Side-chain replacements in a minibinder against thioredoxin 2

The target is bacterial thioredoxin 2: MSGKYFEATDQNFQAEILNSDKVALVDFWAAWCGPCMMLGPVIEELAGDYEGKAIIAKLNVDENPNTAGQYGIRSIPTMLIIKGGKVVDQMVGALPKNMIAKKLDEHIG

The starting minibinder is: NLSLRERLKRLRKLFPGYTGEEFFILTFILKRVLNAEELREAVSFFEDEAEEYFRKAKKSKDKEERIFYRRIAYYYGDAIDDLEMYIEEIEAQ

Modelled complex:
């Protein structure tokens, strides 16, 4: 099942992620990264679960190196939770859905 | 007579493919032969290497080459995370 995750890019990150009044989860990934591909379905589920509640986004580091560099992403997958234009949490590596959801809920409410 | 960093450079050259599998093998070897203090030096070496490959990517005018260099840099980042987790495990014992 696919949820409608937001495709974050170097061009839209400020307007759609940083300037949003919603909490955002941003998954930094690349196609050559096996664990990133394993995390993909989890992100799609979260996108469905959090529709209207949070922005669930993916950012391809091969196509969007400027944003990845700006946030000092050194390993992938890495997920950032952004609230009010600032990084408020970070998760490195592929994690189970419930752990990601728990972290995300801590910042929504 | 060689510093640990020089020995790490030599060991690194034995894995010239820069594949995820070669990085896994490299970190496996280091965890078996190095103590925590030495592993921290290996982490520092990998940090320098990752930064150098990010710099190489910034200099490259070829898209495929930029992707290749960044991939190597991210592999070093993954290895660093793996080694740091292992250091924490052995020091907690």
């Amino acid at each position: 099942m696919s949820g409608k995750y937001f495709e974050a890019t170097d061009q839209n990150f400020q307007a759609e992620i940083l300037n949003s009044d919603k909490v955002a989860l941003v998954d930094f990934w690349a196609a050559w990264c096996g664990p990133c591909m394993m995390l993909g379905p989890v992100i799609e589920e979260l996108a469905g679960d959090y529709e209207g509640k949070a922005i669930i986004a993916k950012l391809n580091v091969d196509e969007n190196p400027n944003t990845a560099g700006q946030y000092g992403i050194r390993s992938i997958p890495t997920m950032l939770i952004i609230k009010g234009g600032k990084v408020v949490d970070q998760m490195v590596g592929a994690l189970p859905k419930n752990m990601i959801a728990k972290k995300l809920d801590e910042h929504i409410g | 007579n060689l510093s640990l960093r020089e020995r790490l450079k030599r060991l690194r050259k034995l894995f010239p493919g820069y594949t995820g599998e070669e990085f896994f093998i490299l970190t496996f070897i280091l965890k078996r032969v190095l103590n925590a203090e030495e592993l921290r030096e290996a982490v520092s070496f990998f940090e320098d290497e990752a930064e150098e490959y990010f710099r190489k990517a910034k200099k490259s005018k070829d898209k495929e080459e930029r992707i290749f260099y960044r991939r190597i840099a991210y592999y070093y980042g993954d290895a660093i995370d793996d080694l740091e987790m292992y250091i924490e495990e052995i020091e907690a014992q």

Nothing here was measured in a binding experiment; all structures and outcomes are computed predictions.

The first design makes V33F+I67K+Y75F+G77N in the binder. V33 has no lasting contact, I67 rests on target D62, Y75 lies against target W32, and G77 grazes target R74 and S75. The set is predicted to weaken binding greatly. The binder can no longer be placed reliably, so no single replacement can be blamed, and the starting sequence remains the working design.

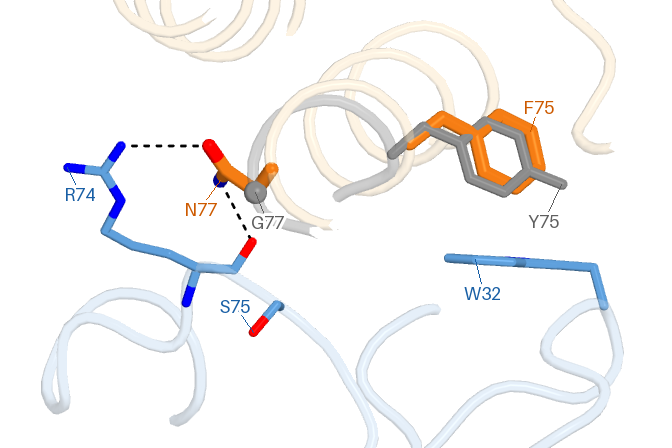
G77N and Y75F are shown near target W32, R74 and S75, with old side chains in gray, new ones in orange and target residues in blue. Only one of the repeated predictions is pictured each time, with dashes for its possible hydrogen bonds; the discussion ignores those that don't recur across predictions.

Next comes Y74W+D81Y. On helix 4 of the binder, Y74 nestles among target W32, V61, I73, R74, S75 and I76, while D81 forms a salt bridge with target R74 and a hydrogen bond with target S75. The result is a large predicted loss, with no dependable binding geometry. The larger ring may not fit, the lost charge pair may matter, or both.

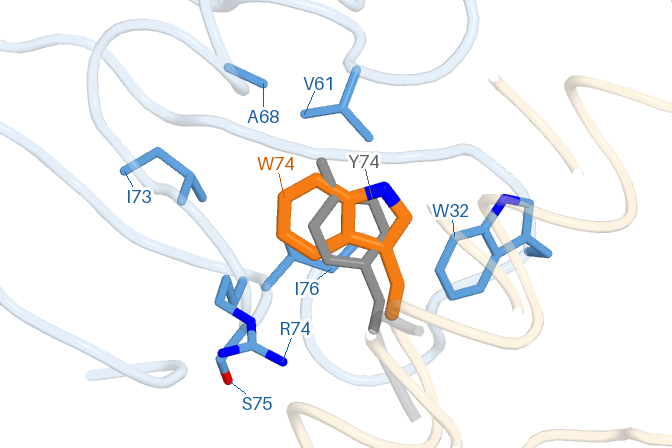
Y74W is shown among target W32, V61, A68, I73, R74, S75 and I76.

R71Q changes a helix 4 arginine that lies against target W32. It is predicted to weaken binding. The glutamine still reaches that tryptophan, so contact alone seems insufficient. A positive charge can interact favorably with the face of an aromatic ring, and neutral glutamine may forfeit that attraction.

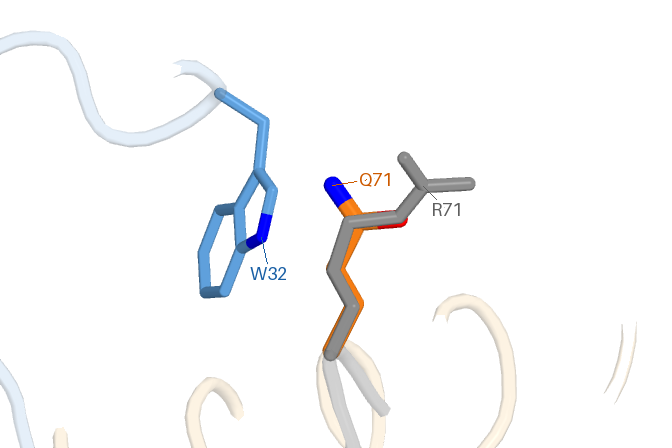
R71Q is shown beside target W32.

In F54R+G77N+D78S+A92E, the old residues make light contacts at most: F54, on helix 3, with target I73, G77 with target R74 and S75, D78 with target S75 and I76, and A92 with nothing consistently. This design is expected to be a weaker binder. N77 meets target R74 and hydrogen bonds to its backbone, but R54 presses a like charge against the same arginine, and the salt bridges from binder D81 and E84 to it disappear. The electrostatic cost plausibly outweighs the new bond.

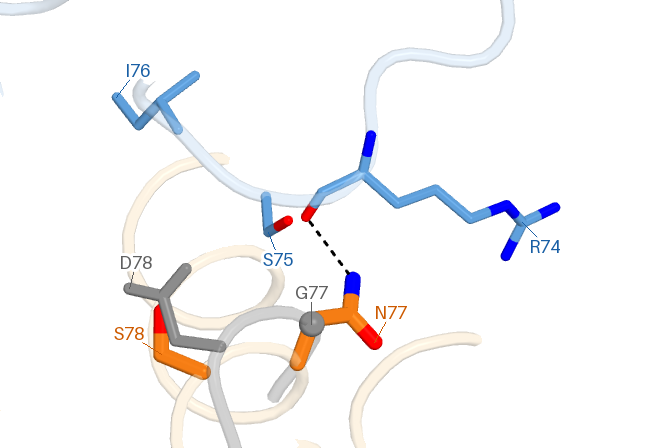
G77N and D78S are shown near target R74, S75 and I76.

K63R+I67A+R70Q+Y74L runs along helix 4, where K63 brushes target E63, I67 meets target D62, R70 leans on target P65, and Y74 fills the patch around target V61. The combination is predicted to destabilize the complex severely, leaving no trustworthy arrangement to inspect. Losing the tyrosine's broad contact is a reasonable suspect, although it is not isolated.

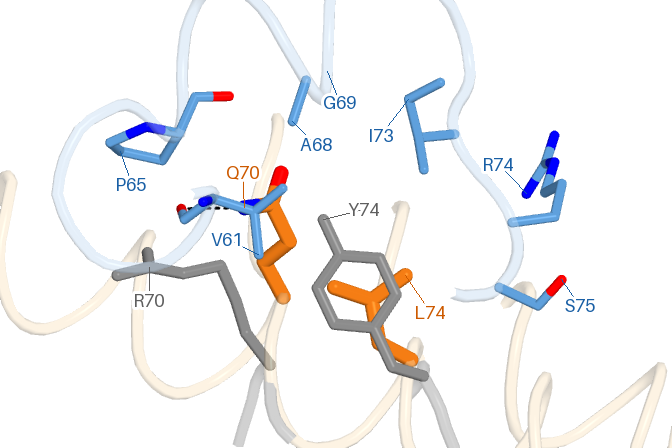
Y74L and R70Q are shown with target V61, P65, A68, I73, R74 and S75.

R71N puts asparagine in place of the arginine beside target W32. The predicted loss is large, and the binder's position becomes uncertain. Asparagine is neutral like glutamine but shorter, and it fares worse, suggesting that reach matters here as well as charge.

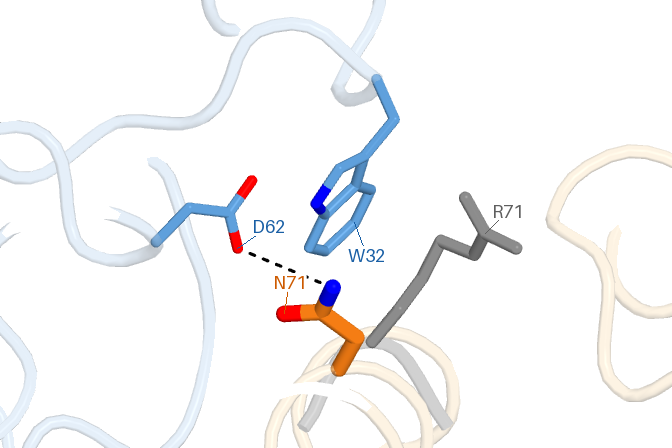
R71N is shown with target W32 and D62.

D81K reverses the charge of the aspartate that bonds to target R74 and S75. It is predicted to destabilize the complex. The lysine only skims target S75, and binder E84 also loses its salt bridge to target R74. A positive side chain probably disturbs the acidic surroundings that hold this arginine.

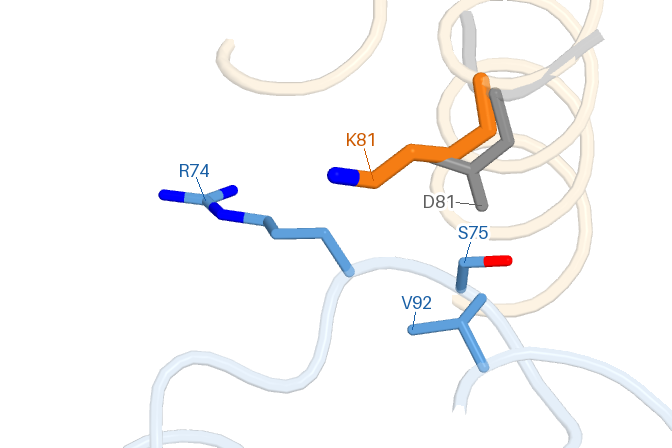
D81K is shown near target R74, S75 and V92.

F54Q replaces the helix 3 phenylalanine that lightly touches target I73. The design is expected to be a weaker binder. Glutamine makes no lasting target contact, so the ring may supply useful nonpolar surface at the edge of the site, or help support the binder's own helices.

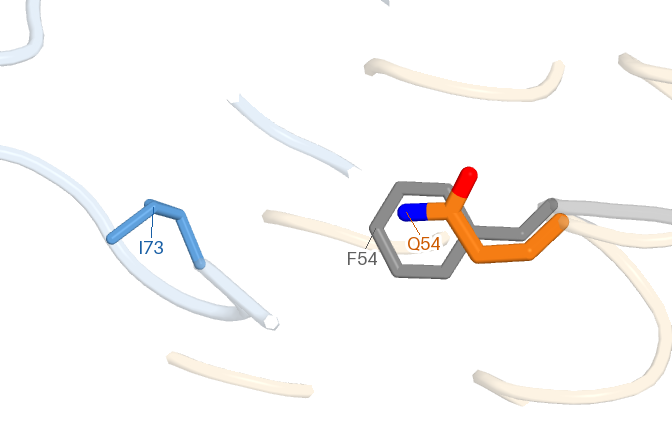
F54Q is shown beside target I73.

K63H+R71F+Y74M+Y75F alters the lysine that grazes target E63, along with the binder residues gathered around target W32. It is predicted to weaken binding sharply, and no reliable complex emerges. The individual effects cannot be separated, but hydrophobic side chains alone do not appear to satisfy the tryptophan's neighborhood.

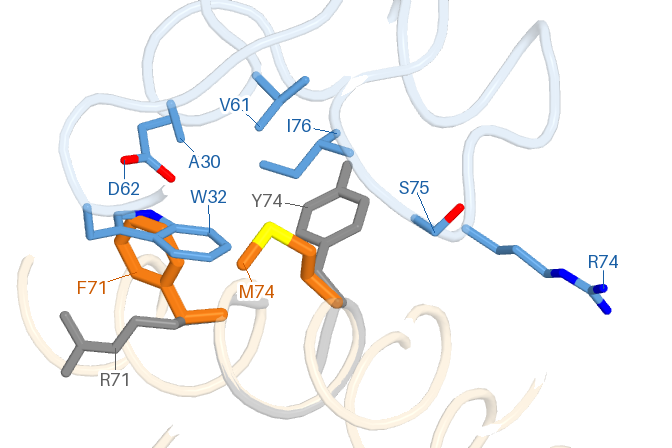
Y74M and R71F are laid onto the working design's pose near target W32, V61, D62, R74, S75 and I76.

F54Y adds a hydroxyl to the ring that brushes target I73. This brings a large predicted loss. The tyrosine still makes light contact with target I73, and now with target R74, so the contacts do not explain the size of the effect. One possibility is that this position tolerates polar groups poorly.

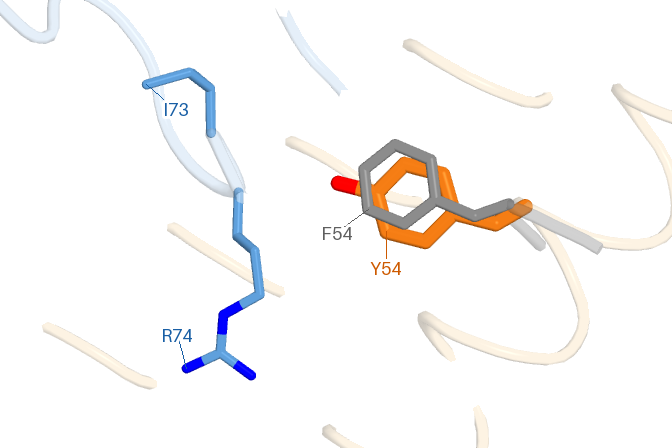
F54Y is shown with target I73 and R74.

E47D+F54E+R70L+G77E spans helices 3 and 4. E47 and G77 just reach target R74, with G77 also near target S75, while F54 skims target I73 and R70 rests on target P65. The design is expected to be a much weaker binder, and its placement is unresolved. Adding acids around a target arginine is apparently not enough, at least when the binder also gives up F54 and R70.

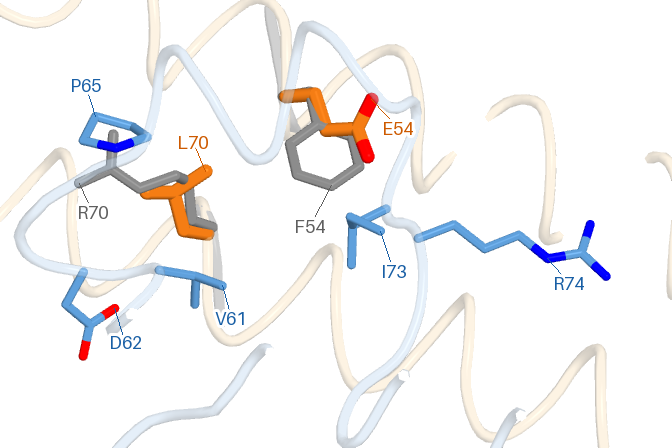
R70L and F54E are overlaid on the working design's pose with target V61, D62, P65, I73 and R74.

K63I+Y74Q changes the lysine at the fringe of target E63 and the tyrosine lodged among target W32, V61 and the loop from I73 to I76. The pair is predicted to destabilize the complex greatly, and no new contacts can be read with confidence. Every design that replaces binder Y74 has fared this way, which points to the tyrosine as an anchor, though it has never been changed alone.

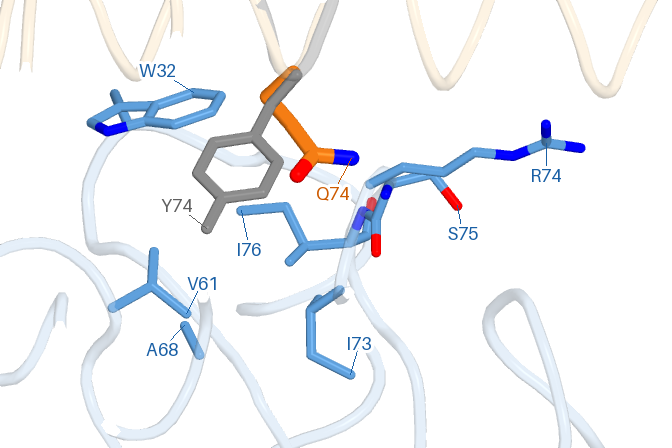
Y74Q is placed on the working design's pose among target W32, V61, A68, I73, R74, S75 and I76.

D78G removes a helix 4 side chain that grazes target S75 and I76. It is predicted to strengthen binding, and this becomes the working design. Glycine keeps a faint contact with target S75, while binder Y74 loses its contact with target I76. No new interaction explains the gain. Glycine usually costs helix stability, so perhaps the aspartate crowded the target loop or was shielded from water without a charged partner.

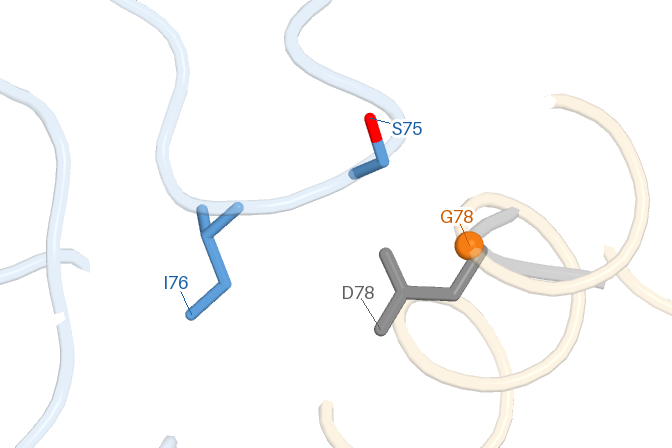
D78G is shown beside target S75 and I76.

With G78 in place, F54Y+R70M changes the ring near target I73 and the arginine against target P65. The outcome is a predicted loss. Y54 again just reaches target I73 and R74, and M70 has no lasting contact. Letting go of the proline may contribute, but F54Y was already unfavorable alone, so the share due to R70M is unclear.

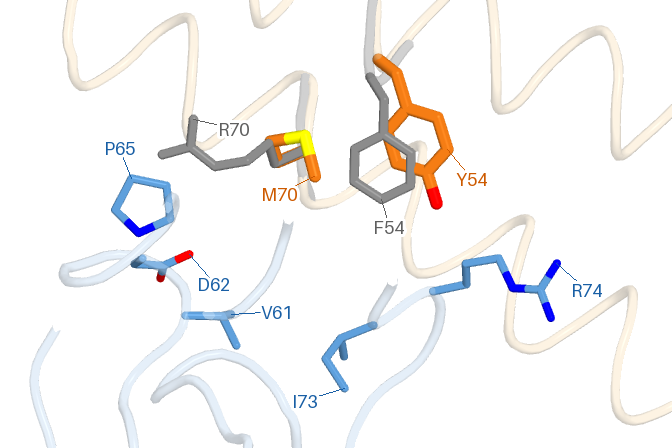
F54Y and R70M are shown with target V61, D62, P65, I73 and R74.

E65K+I67K places lysines early in helix 4, where E65 has no regular target partner and I67 lies against target D62. The pair is predicted to stabilize the complex, and both replacements join D78G in the working design. K67 preserves the contact with target D62 and adds a salt bridge to target E63, while K65 stays out of contact. Lysine probably suits this acidic loop because it offers both a nonpolar stem and a positive tip, although neither replacement is tested alone. I67K also appeared in the first design, a reminder that a group's outcome need not apply to each member.

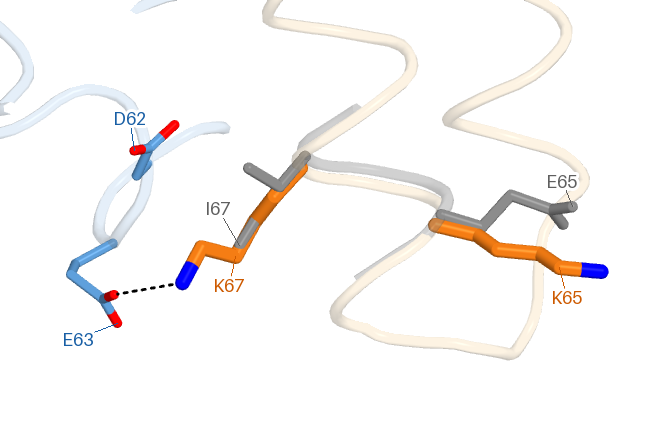
I67K and E65K are shown with target D62 and E63.

E47R+F54G+G78L+D81N alters the light contacts of E47, F54 and G78 with target R74, I73 and S75, respectively, together with the bonds from D81 to target R74 and S75. It is predicted to weaken binding greatly, and the binder finds no convincing position. Removing acids near the arginine, deleting the phenyl ring and restoring bulk at position 78 could each contribute.

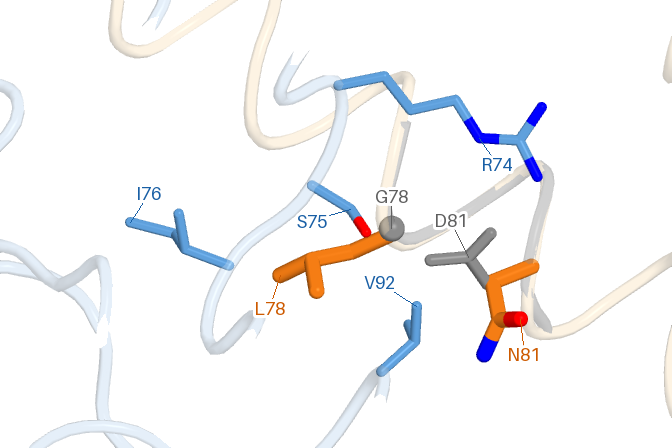
D81N and G78L are superimposed on the working design's pose near target R74, S75, I76 and V92.

Y75R+D82A replaces a tyrosine lying against target W32 and an aspartate with no persistent contact. Predicted binding is essentially unchanged, so the working design stays as it is. R75 also lies against the tryptophan, suggesting that a long positive side chain can stand in for the aromatic one here.

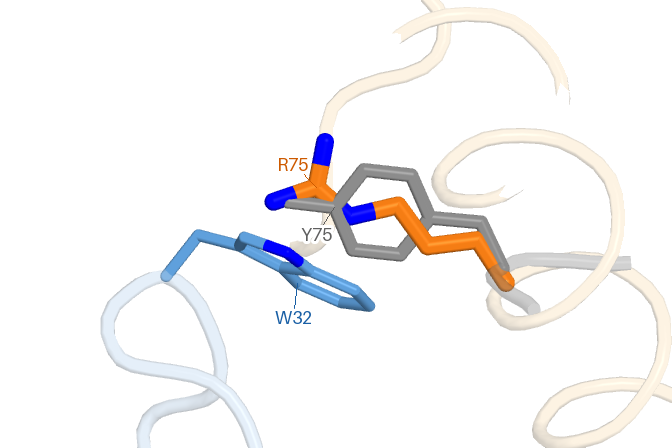
Y75R is shown beside target W32.

E47D+E51D+R71K+Y75R involves both helices. On helix 3, E47 skims target R74 and E51 has no lasting contact; on helix 4, R71 and Y75 both meet target W32. The result is a predicted gain, and all the replacements enter the working design. D47 and D51 each form a salt bridge with target R74, binder F54 now settles against that arginine, and K71 and R75 maintain contact with target W32. The shorter acids may hold the arginine in a better position, while lysine retains the charge and much of the reach that seem useful at position 71. None of these effects is isolated.

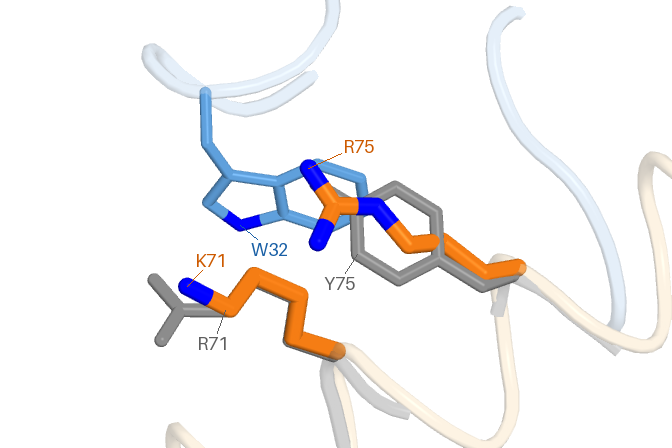
R71K and Y75R are shown with target W32.

This last design is the best overall. It carries E47D+E51D+E65K+I67K+R71K+Y75R+D78G and is expected to be a much stronger binder than the start. Its sequence is: NLSLRERLKRLRKLFPGYTGEEFFILTFILKRVLNAEELREAVSFFDDEADEYFRKAKKSKDKEKRKFYRKIAYRYGGAIDDLEMYIEEIEAQ

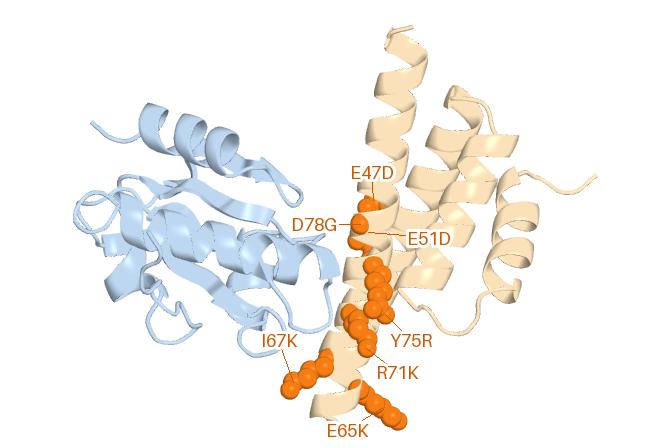
The whole final complex is shown with the target in pale blue, the binder in pale orange and the side chains that differ from the start as orange spheres.

The predictions favor a binder centered on a tyrosine at position 74, which in the confidently modelled final complex touches target W32, V61, I73, R74, S75 and, once again, I76. Beside target W32, they favor a long positive side chain at binder position 71 and accept tyrosine or arginine at 75. Toward the target's acidic loop, they favor lysine at 67, reaching target D62 and E63, and retain arginine at 70, which rests on target P65 and hydrogen bonds to the backbone of target D62.

Around target R74, the favored arrangement is aspartates at binder positions 47 and 51 with phenylalanine at 54. Glycine at 78 leaves room beside target S75, and aspartate at 81 hydrogen bonds to that serine. The predictions argue against neutral amides at 71, polar replacements at 54 and positive charges near target R74. They also discourage replacing binder Y74 or enlarging binder G77, though that evidence comes only from combined replacements.